# Reading a nanobody interface on an Enorma leucine-rich repeat protein

The surface this nanobody covers is a run of neighbouring loops on a leucine-rich repeat domain-containing protein from Enorma, mixing charged, polar and hydrophobic side chains. All the structures and binding changes below come from a computer model judging predicted interfaces, and none is measured.

Target: MSENNKPSLLTSDLVHAIPIVNGVVSIPAGYDAIVGAYEGNNAITCVRLPEGMCCIGGRAFSCCGKLESIDIPDSIVAIGDYAFSSCPELKEVVLPLGVKRVGKCAFAHCKGLMRVSLPPSIEEIGEDTFIGCSSDLVYEVAVGSSADQYLQSLHLPRVSRRVWRSSATSEAL

Starting nanobody: QVQLVESGGGLVQPGRSLRLSCAASGYDASKYPDAWYRQAPGKQRELVASILHPSDTAYADSVKGRFTISRDNGKNTVYLQMNSLKPEDTAVYYCNVDSRSYWGQGTQVTVSS

Predicted structure:
Amino acid sequence: MSENNKPSLLTSDLVHAIPIVNGVVSIPAGYDAIVGAYEGNNAITCVRLPEGMCCIGGRAFSCCGKLESIDIPDSIVAIGDYAFSSCPELKEVVLPLGVKRVGKCAFAHCKGLMRVSLPPSIEEIGEDTFIGCSSDLVYEVAVGSSADQYLQSLHLPRVSRRVWRSSATSEAL
Amino acid sequence: QVQLVESGGGLVQPGRSLRLSCAASGYDASKYPDAWYRQAPGKQRELVASILHPSDTAYADSVKGRFTISRDNGKNTVYLQMNSLKPEDTAVYYCNVDSRSYWGQGTQVTVSS
């Protein structure tokens, strides 16, 4: 009979019904992924994604010129290609435990990004994920993880073990 | 298939300028950054400049203010304008289109008095 395995996608055609209040957008439950929805948006400053969303898809927040923060739920397993590219005001990103893949150029030209936490669950990080980020960006990783090896191969500085207590996973537990 | 023709390198004195060109075919700029990398003898390859859109460029701290990346979409060509060249800019310069898909032979830039 009918296929119920098609993902429910939040796309740019649907976002006008979701209010932005003082720069804050809270995405309602019921979407499996967000894909291109806020590309080029210069009104949002803070995004809250619902529990149960599995993927931040391609270009979801690309070129969000005023985006300062995003609340990424523990259900997210993948960050798509260019998902946060050209977000100059994005200051800190905490990828939750459970993220498996980070796409190509996902944080490209995030010129204001000061800190990113890359959990040990990551199995794949795409090409140029942090191209054009500040040389002051602090990368927090678990020693020996795929993210640690990725950054090491690029000769990027990193900080280990200071953030990888179980606090983020403790909230999920 | 992407094909690259790099040009514009050479030997110049400190303080002079060079313009590197990278002509590409089969390239889809809407999906990938264009970038210039360089590799000095005995050092690792490093990013020099990248461009995602005509108005969205990023630079290594060591070249900021002196180098400019640009793209001519009509010619499918990426440029690197290098002003106020210093001896530490001496390297083989590689253009990258299609996000690390092609690394040609590069073009040598030598800055020496």

Numbering runs sequentially along each chain, with no antibody scheme. Each mutant is made from the best design so far, the incumbent, and compared with it. Edits are always to the binder.

## CDR2 and the approach to CDR3

With T57->I in place, predicted binding is far weaker than for the incumbent, here the starting design. In CDR2, T57 hydrogen-bonds through its backbone to target K111, while the mutant has no reliable pose. Isoleucine keeps both that backbone and threonine's branching, so the extra bulk or missing hydroxyl may be the trouble.

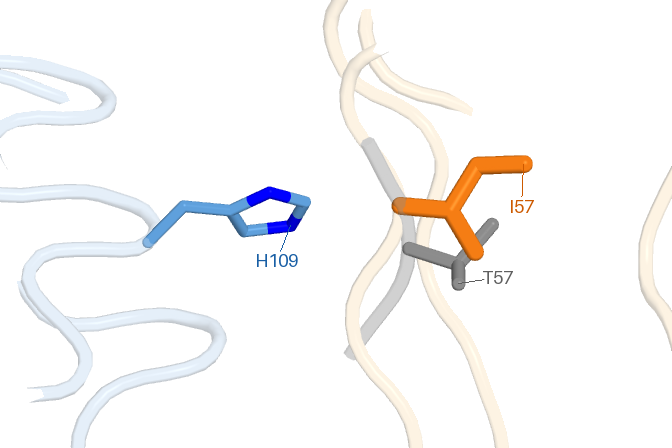
T57->I near target H109, with the old side chain gray, the new one orange and target residues blue. Dashes in these pictures mark polar contacts in a single prediction; a bond that most other predictions lack is treated as absent in the text.

H53->F gives a predicted affinity gain. H53, also in CDR2, has no consistent target contact, whereas F53 rests against target C63. A nonpolar ring plausibly suits that sulfur-containing side chain better than a polar imidazole does. The gain comes even though binder R100 loses its salt bridge to target E127, and F53 is carried forward.

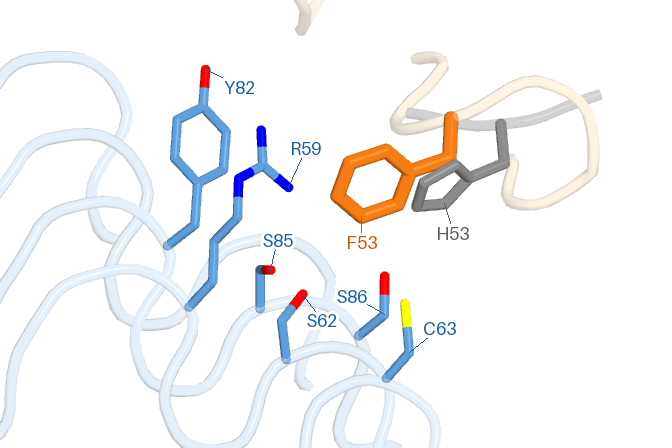
H53->F among target R59, S62, C63, Y82, S85 and S86.

The computed outcome of L52->M with D98->R is a loss. In CDR2, methionine covers the same target residues as leucine: Y82, A108 and H109. In CDR3, D98 has a salt bridge and backbone hydrogen bond to target K104, but R98 only grazes target E127 and D128. Binder P33 also loses packing. I suspect the charge reversal beside a lysine, though the pair cannot establish that.

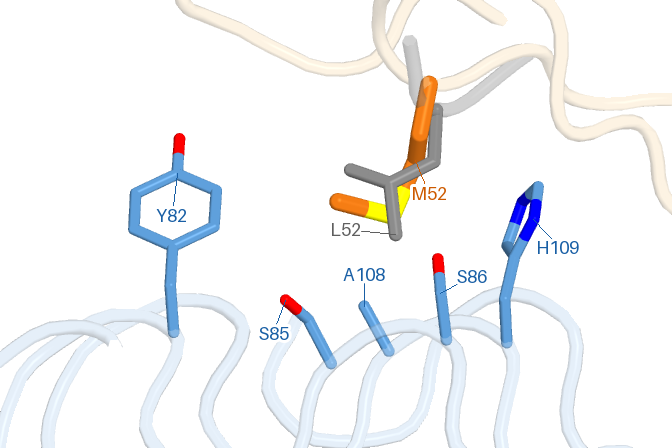
L52->M beside target Y82, S85, S86, A108 and H109.

With P54->N in place, modelled binding is stronger than for the incumbent. The CDR2 proline makes no lasting contact. Asparagine takes over packing against target C63 from F53 and hydrogen-bonds to target S86, which proline's side chain cannot do. Binder S30 and K31 also gain backbone hydrogen bonds, while D98 loses its salt bridge. A small polar group seems well matched here, and N54 joins F53 in the incumbent.

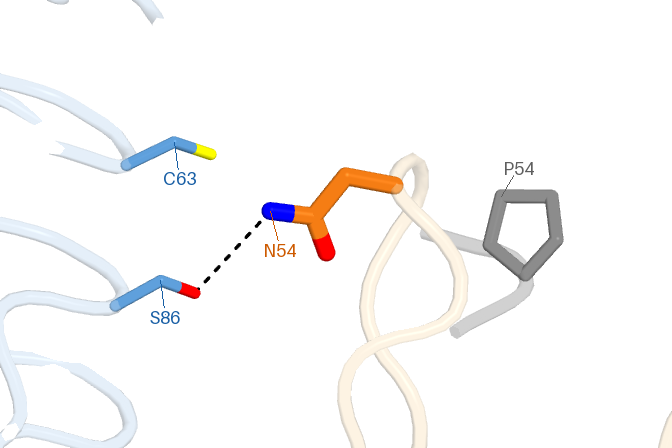
P54->N with target C63 and S86, the old binder overlaid on the new pose.

## Along CDR2

T57->H gives a large predicted affinity loss. The backbone hydrogen bond to target K111 survives, but binder N54 loses its contacts with target C63 and S86, while L52 and F53 pick up some packing. Both isoleucine and histidine fare badly at 57, so my inference is that the compact threonine helps keep this segment aligned.

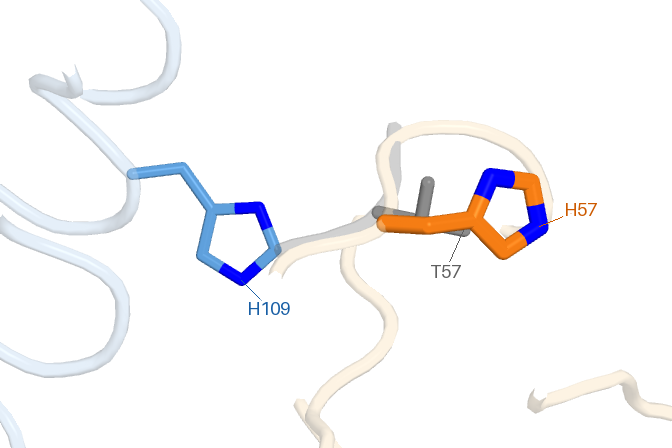
T57->H near target H109.

The modelled outcome of I51->L with F53->G is a large loss, with no dependable pose. In the incumbent, I51 only brushes target H109, while F53 now lies against target R59 and Y82. Glycine removes that ring and loosens the backbone, and leucine moves a branch point inside the binder. Either could contribute.

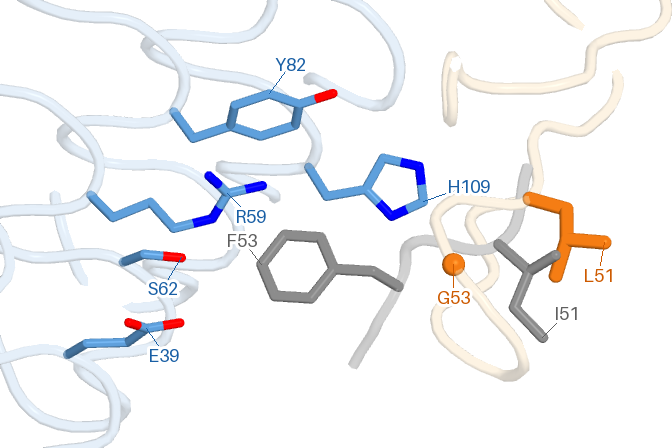
I51->L and F53->G with target E39, R59, S62, Y82 and H109.

With S50->F in place, predicted binding is much weaker than for the incumbent. S50 hydrogen-bonds to target H109 and sits against target I131, and the mutant cannot be placed with confidence. Phenylalanine might look attractive beside an isoleucine, but it gives up the hydroxyl and probably needs more room than there is.

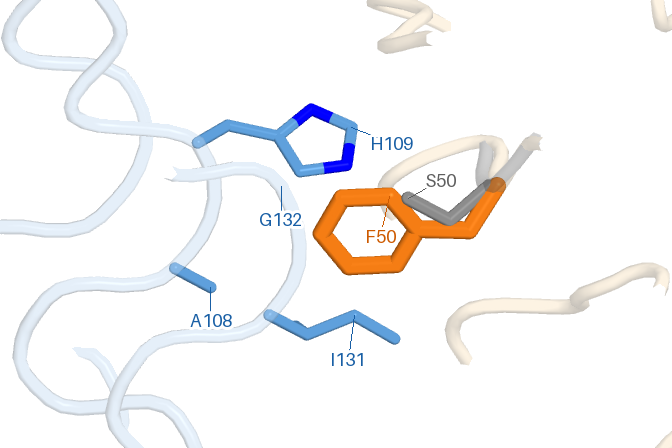
S50->F overlaid on the earlier design's pose, with target A108, H109, I131 and G132.

N54->H gives a predicted affinity loss. Asparagine's packing against target C63 and hydrogen bond to target S86 disappear, and histidine finds no regular partner. Binder F53 and D56 gain packing, evidently too little to compensate. Polarity alone seems insufficient at 54: the amide probably has a reach and geometry that neither proline nor histidine supplies.

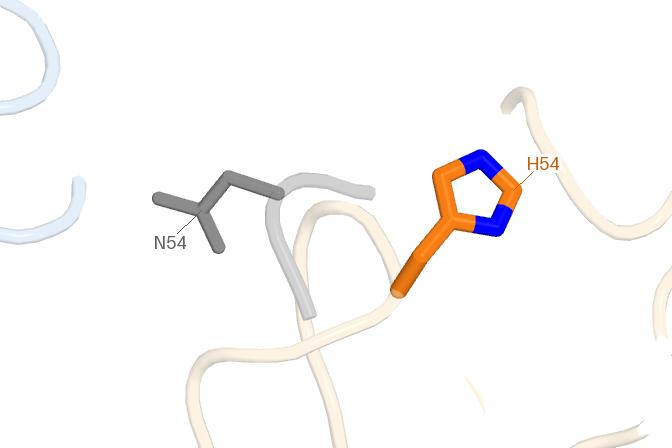
N54->H with the old binder overlaid on the new pose, and no target residue near enough to draw.

The computed outcome of D56->T is a large loss. D56 hydrogen-bonds to target S86 and H109 and forms a salt bridge with target K111, while the threonine mutant yields no trustworthy pose. The edit removes a charge and adds a branch next to the backbone, and this mutant alone cannot say which matters.

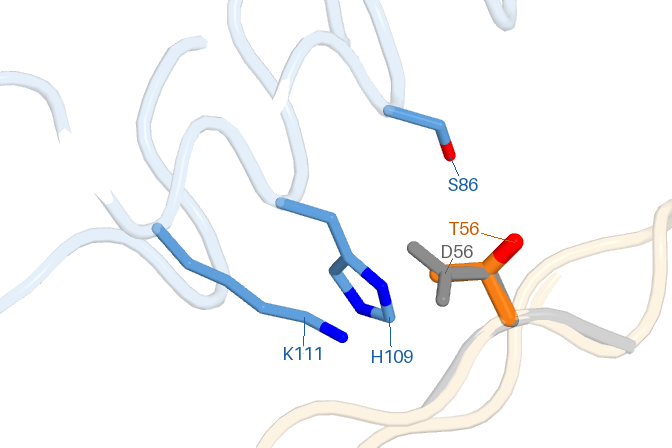
D56->T overlaid on the earlier design's pose, with target S86, H109 and K111.

With L52->G and A58->I in place, modelled binding is far weaker than for the incumbent, and the pose is uncertain. L52 lies against target A108 and H109, and A58 against target H109 and G132. Glycine may leave a hollow on one side of the histidine while isoleucine crowds the other, but the effects are not separated.

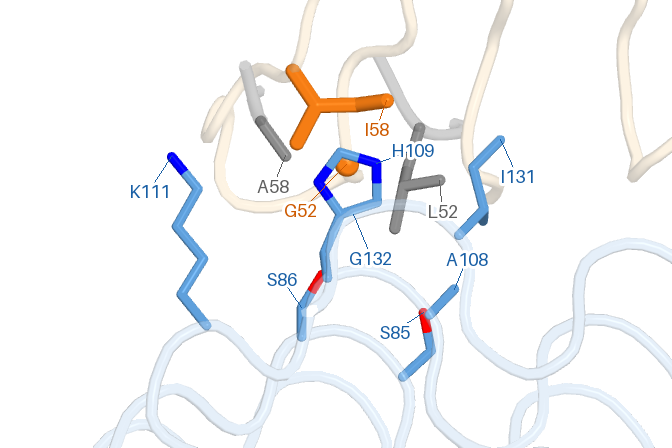
L52->G and A58->I with target S85, S86, A108, H109, K111, I131 and G132.

I51->T gives a large predicted affinity loss, without a convincing pose. I51 hardly reaches target H109, so the contacts do not explain this. In nanobodies this position usually points into the core beneath CDR2. Both mutants that replace it do poorly, which would fit a role in supporting the loop's shape.

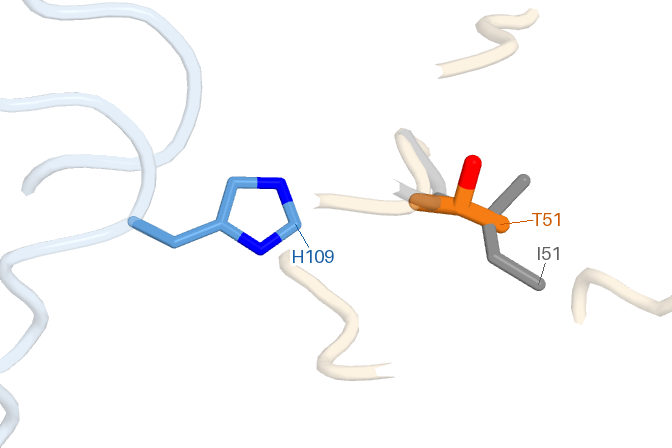
I51->T overlaid on the earlier design's pose, near target H109.

The predicted outcome of S50->D with L52->M is a large loss. Serine's contacts with target H109 and I131, and leucine's with target A108 and H109, give way to an unresolved pose. Aspartate would put a charge against hydrophobic I131, which is probably costly. Methionine keeps leucine's contacts in the earlier pairing, so I lean toward position 50 as the cause, without proof.

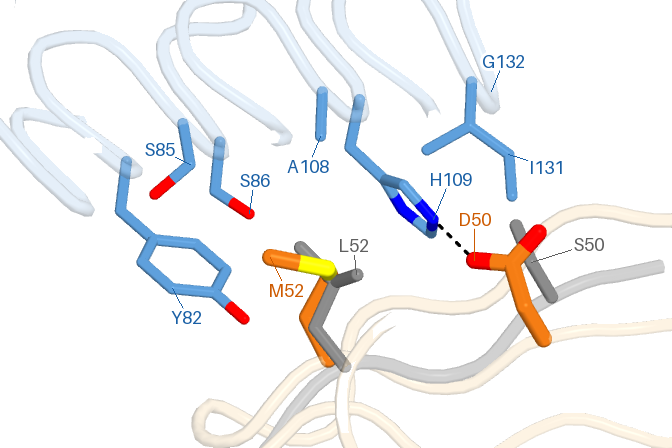
S50->D and L52->M with target Y82, S85, S86, A108, H109, I131 and G132.

## Across the three CDRs

With P33->L and S101->R in place, predicted binding is stronger than for the incumbent. In CDR1, P33 sits against target C105 and I131. Leucine keeps both and adds packing and a backbone hydrogen bond with target Y82, consistent with its longer reach and freer backbone. Binder L52 gains packing on target Y82 and S85, and K31 shifts its backbone bonding to target R59.

Position 101 in CDR3 has no persistent contact as either serine or arginine. That points toward L33, although neither edit is tested alone. Both are carried forward.

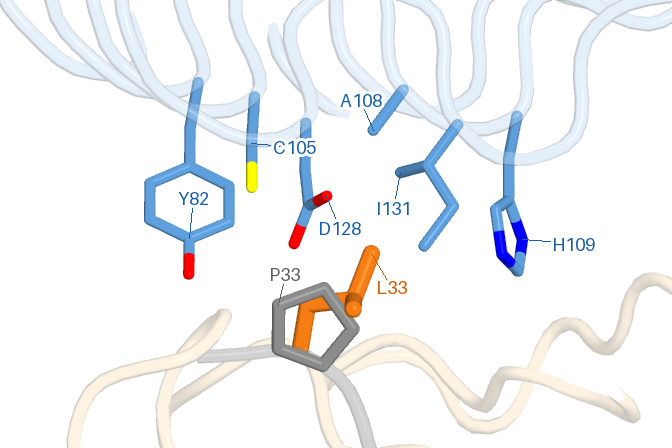
P33->L among target Y82, C105, A108, H109, D128 and I131.

D56->S gives predicted affinity parity, so the incumbent keeps D56. Serine gives up the salt bridge to target K111 and the hydrogen bond to target S86, but packs against target H109 and bonds to it through side chain and backbone. The charge therefore looks dispensable, at least in this background. Threonine's branching may explain its different result, though it is tested before L33 and R101 arrive.

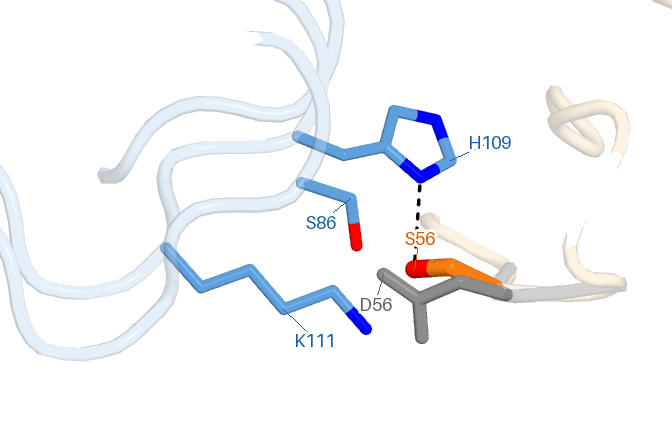
D56->S with target S86, H109 and K111.

The modelled outcome of S99->V is a large loss. In CDR3, S99 leans on target K104 and hydrogen-bonds to target D128, whereas valine retains only a glancing contact with K104. Between two charged residues, a small hydroxyl probably does a job that a branched hydrocarbon cannot.

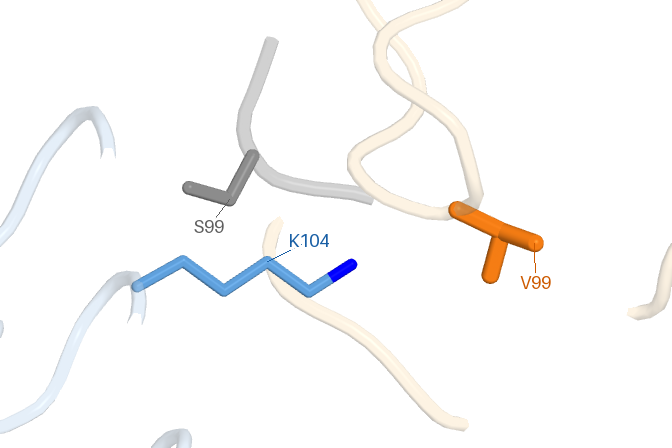
S99->V near target K104, the old binder overlaid on the new pose.

## The whole interface

The best design carries P33->L, H53->F, P54->N and S101->R. Its predicted binding is far better than the starting design's, and its interface is modelled with confidence.

Final nanobody: QVQLVESGGGLVQPGRSLRLSCAASGYDASKYLDAWYRQAPGKQRELVASILFNSDTAYADSVKGRFTISRDNGKNTVYLQMNSLKPEDTAVYYCNVDSRRYWGQGTQVTVSS

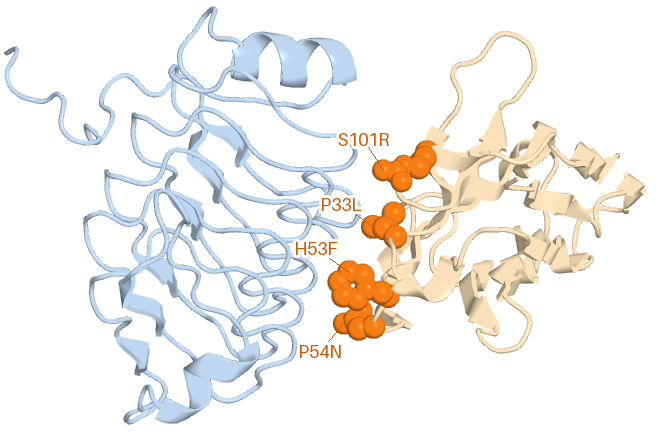
The final complex, with the target pale blue, the binder pale orange and side chains that differ from the start as orange spheres.

The predictions favor hydrophobic cover around target Y82. Binder L33 spans target Y82, C105 and I131, L52 lies along target Y82, S85 and S86, and aromatic F53 meets target R59, C63 and Y82. Beside them, position 54 does best as asparagine, hydrogen-bonding to target S86. The evidence is clearest for F53 and N54, each introduced alone.

Around target H109 and K111, the predictions favor compact residues: serine at binder 50, aspartate or serine at 56, threonine at 57 and, less certainly, alanine at 58. Isoleucine at 51 is worth keeping as likely internal support. In CDR3, the favored design pairs D98 with target K104, S99 with target D128, and R100 with target E127 and D128.

On these predictions, avoid extra bulk at binder 50 and 57, histidine at 54, and threonine at 51 or 56. Keep the hydroxyl at 99. Glycine at 52 or 53, aspartate at 50, isoleucine at 58 and arginine at 98 also look unpromising, though each is tested only alongside another edit.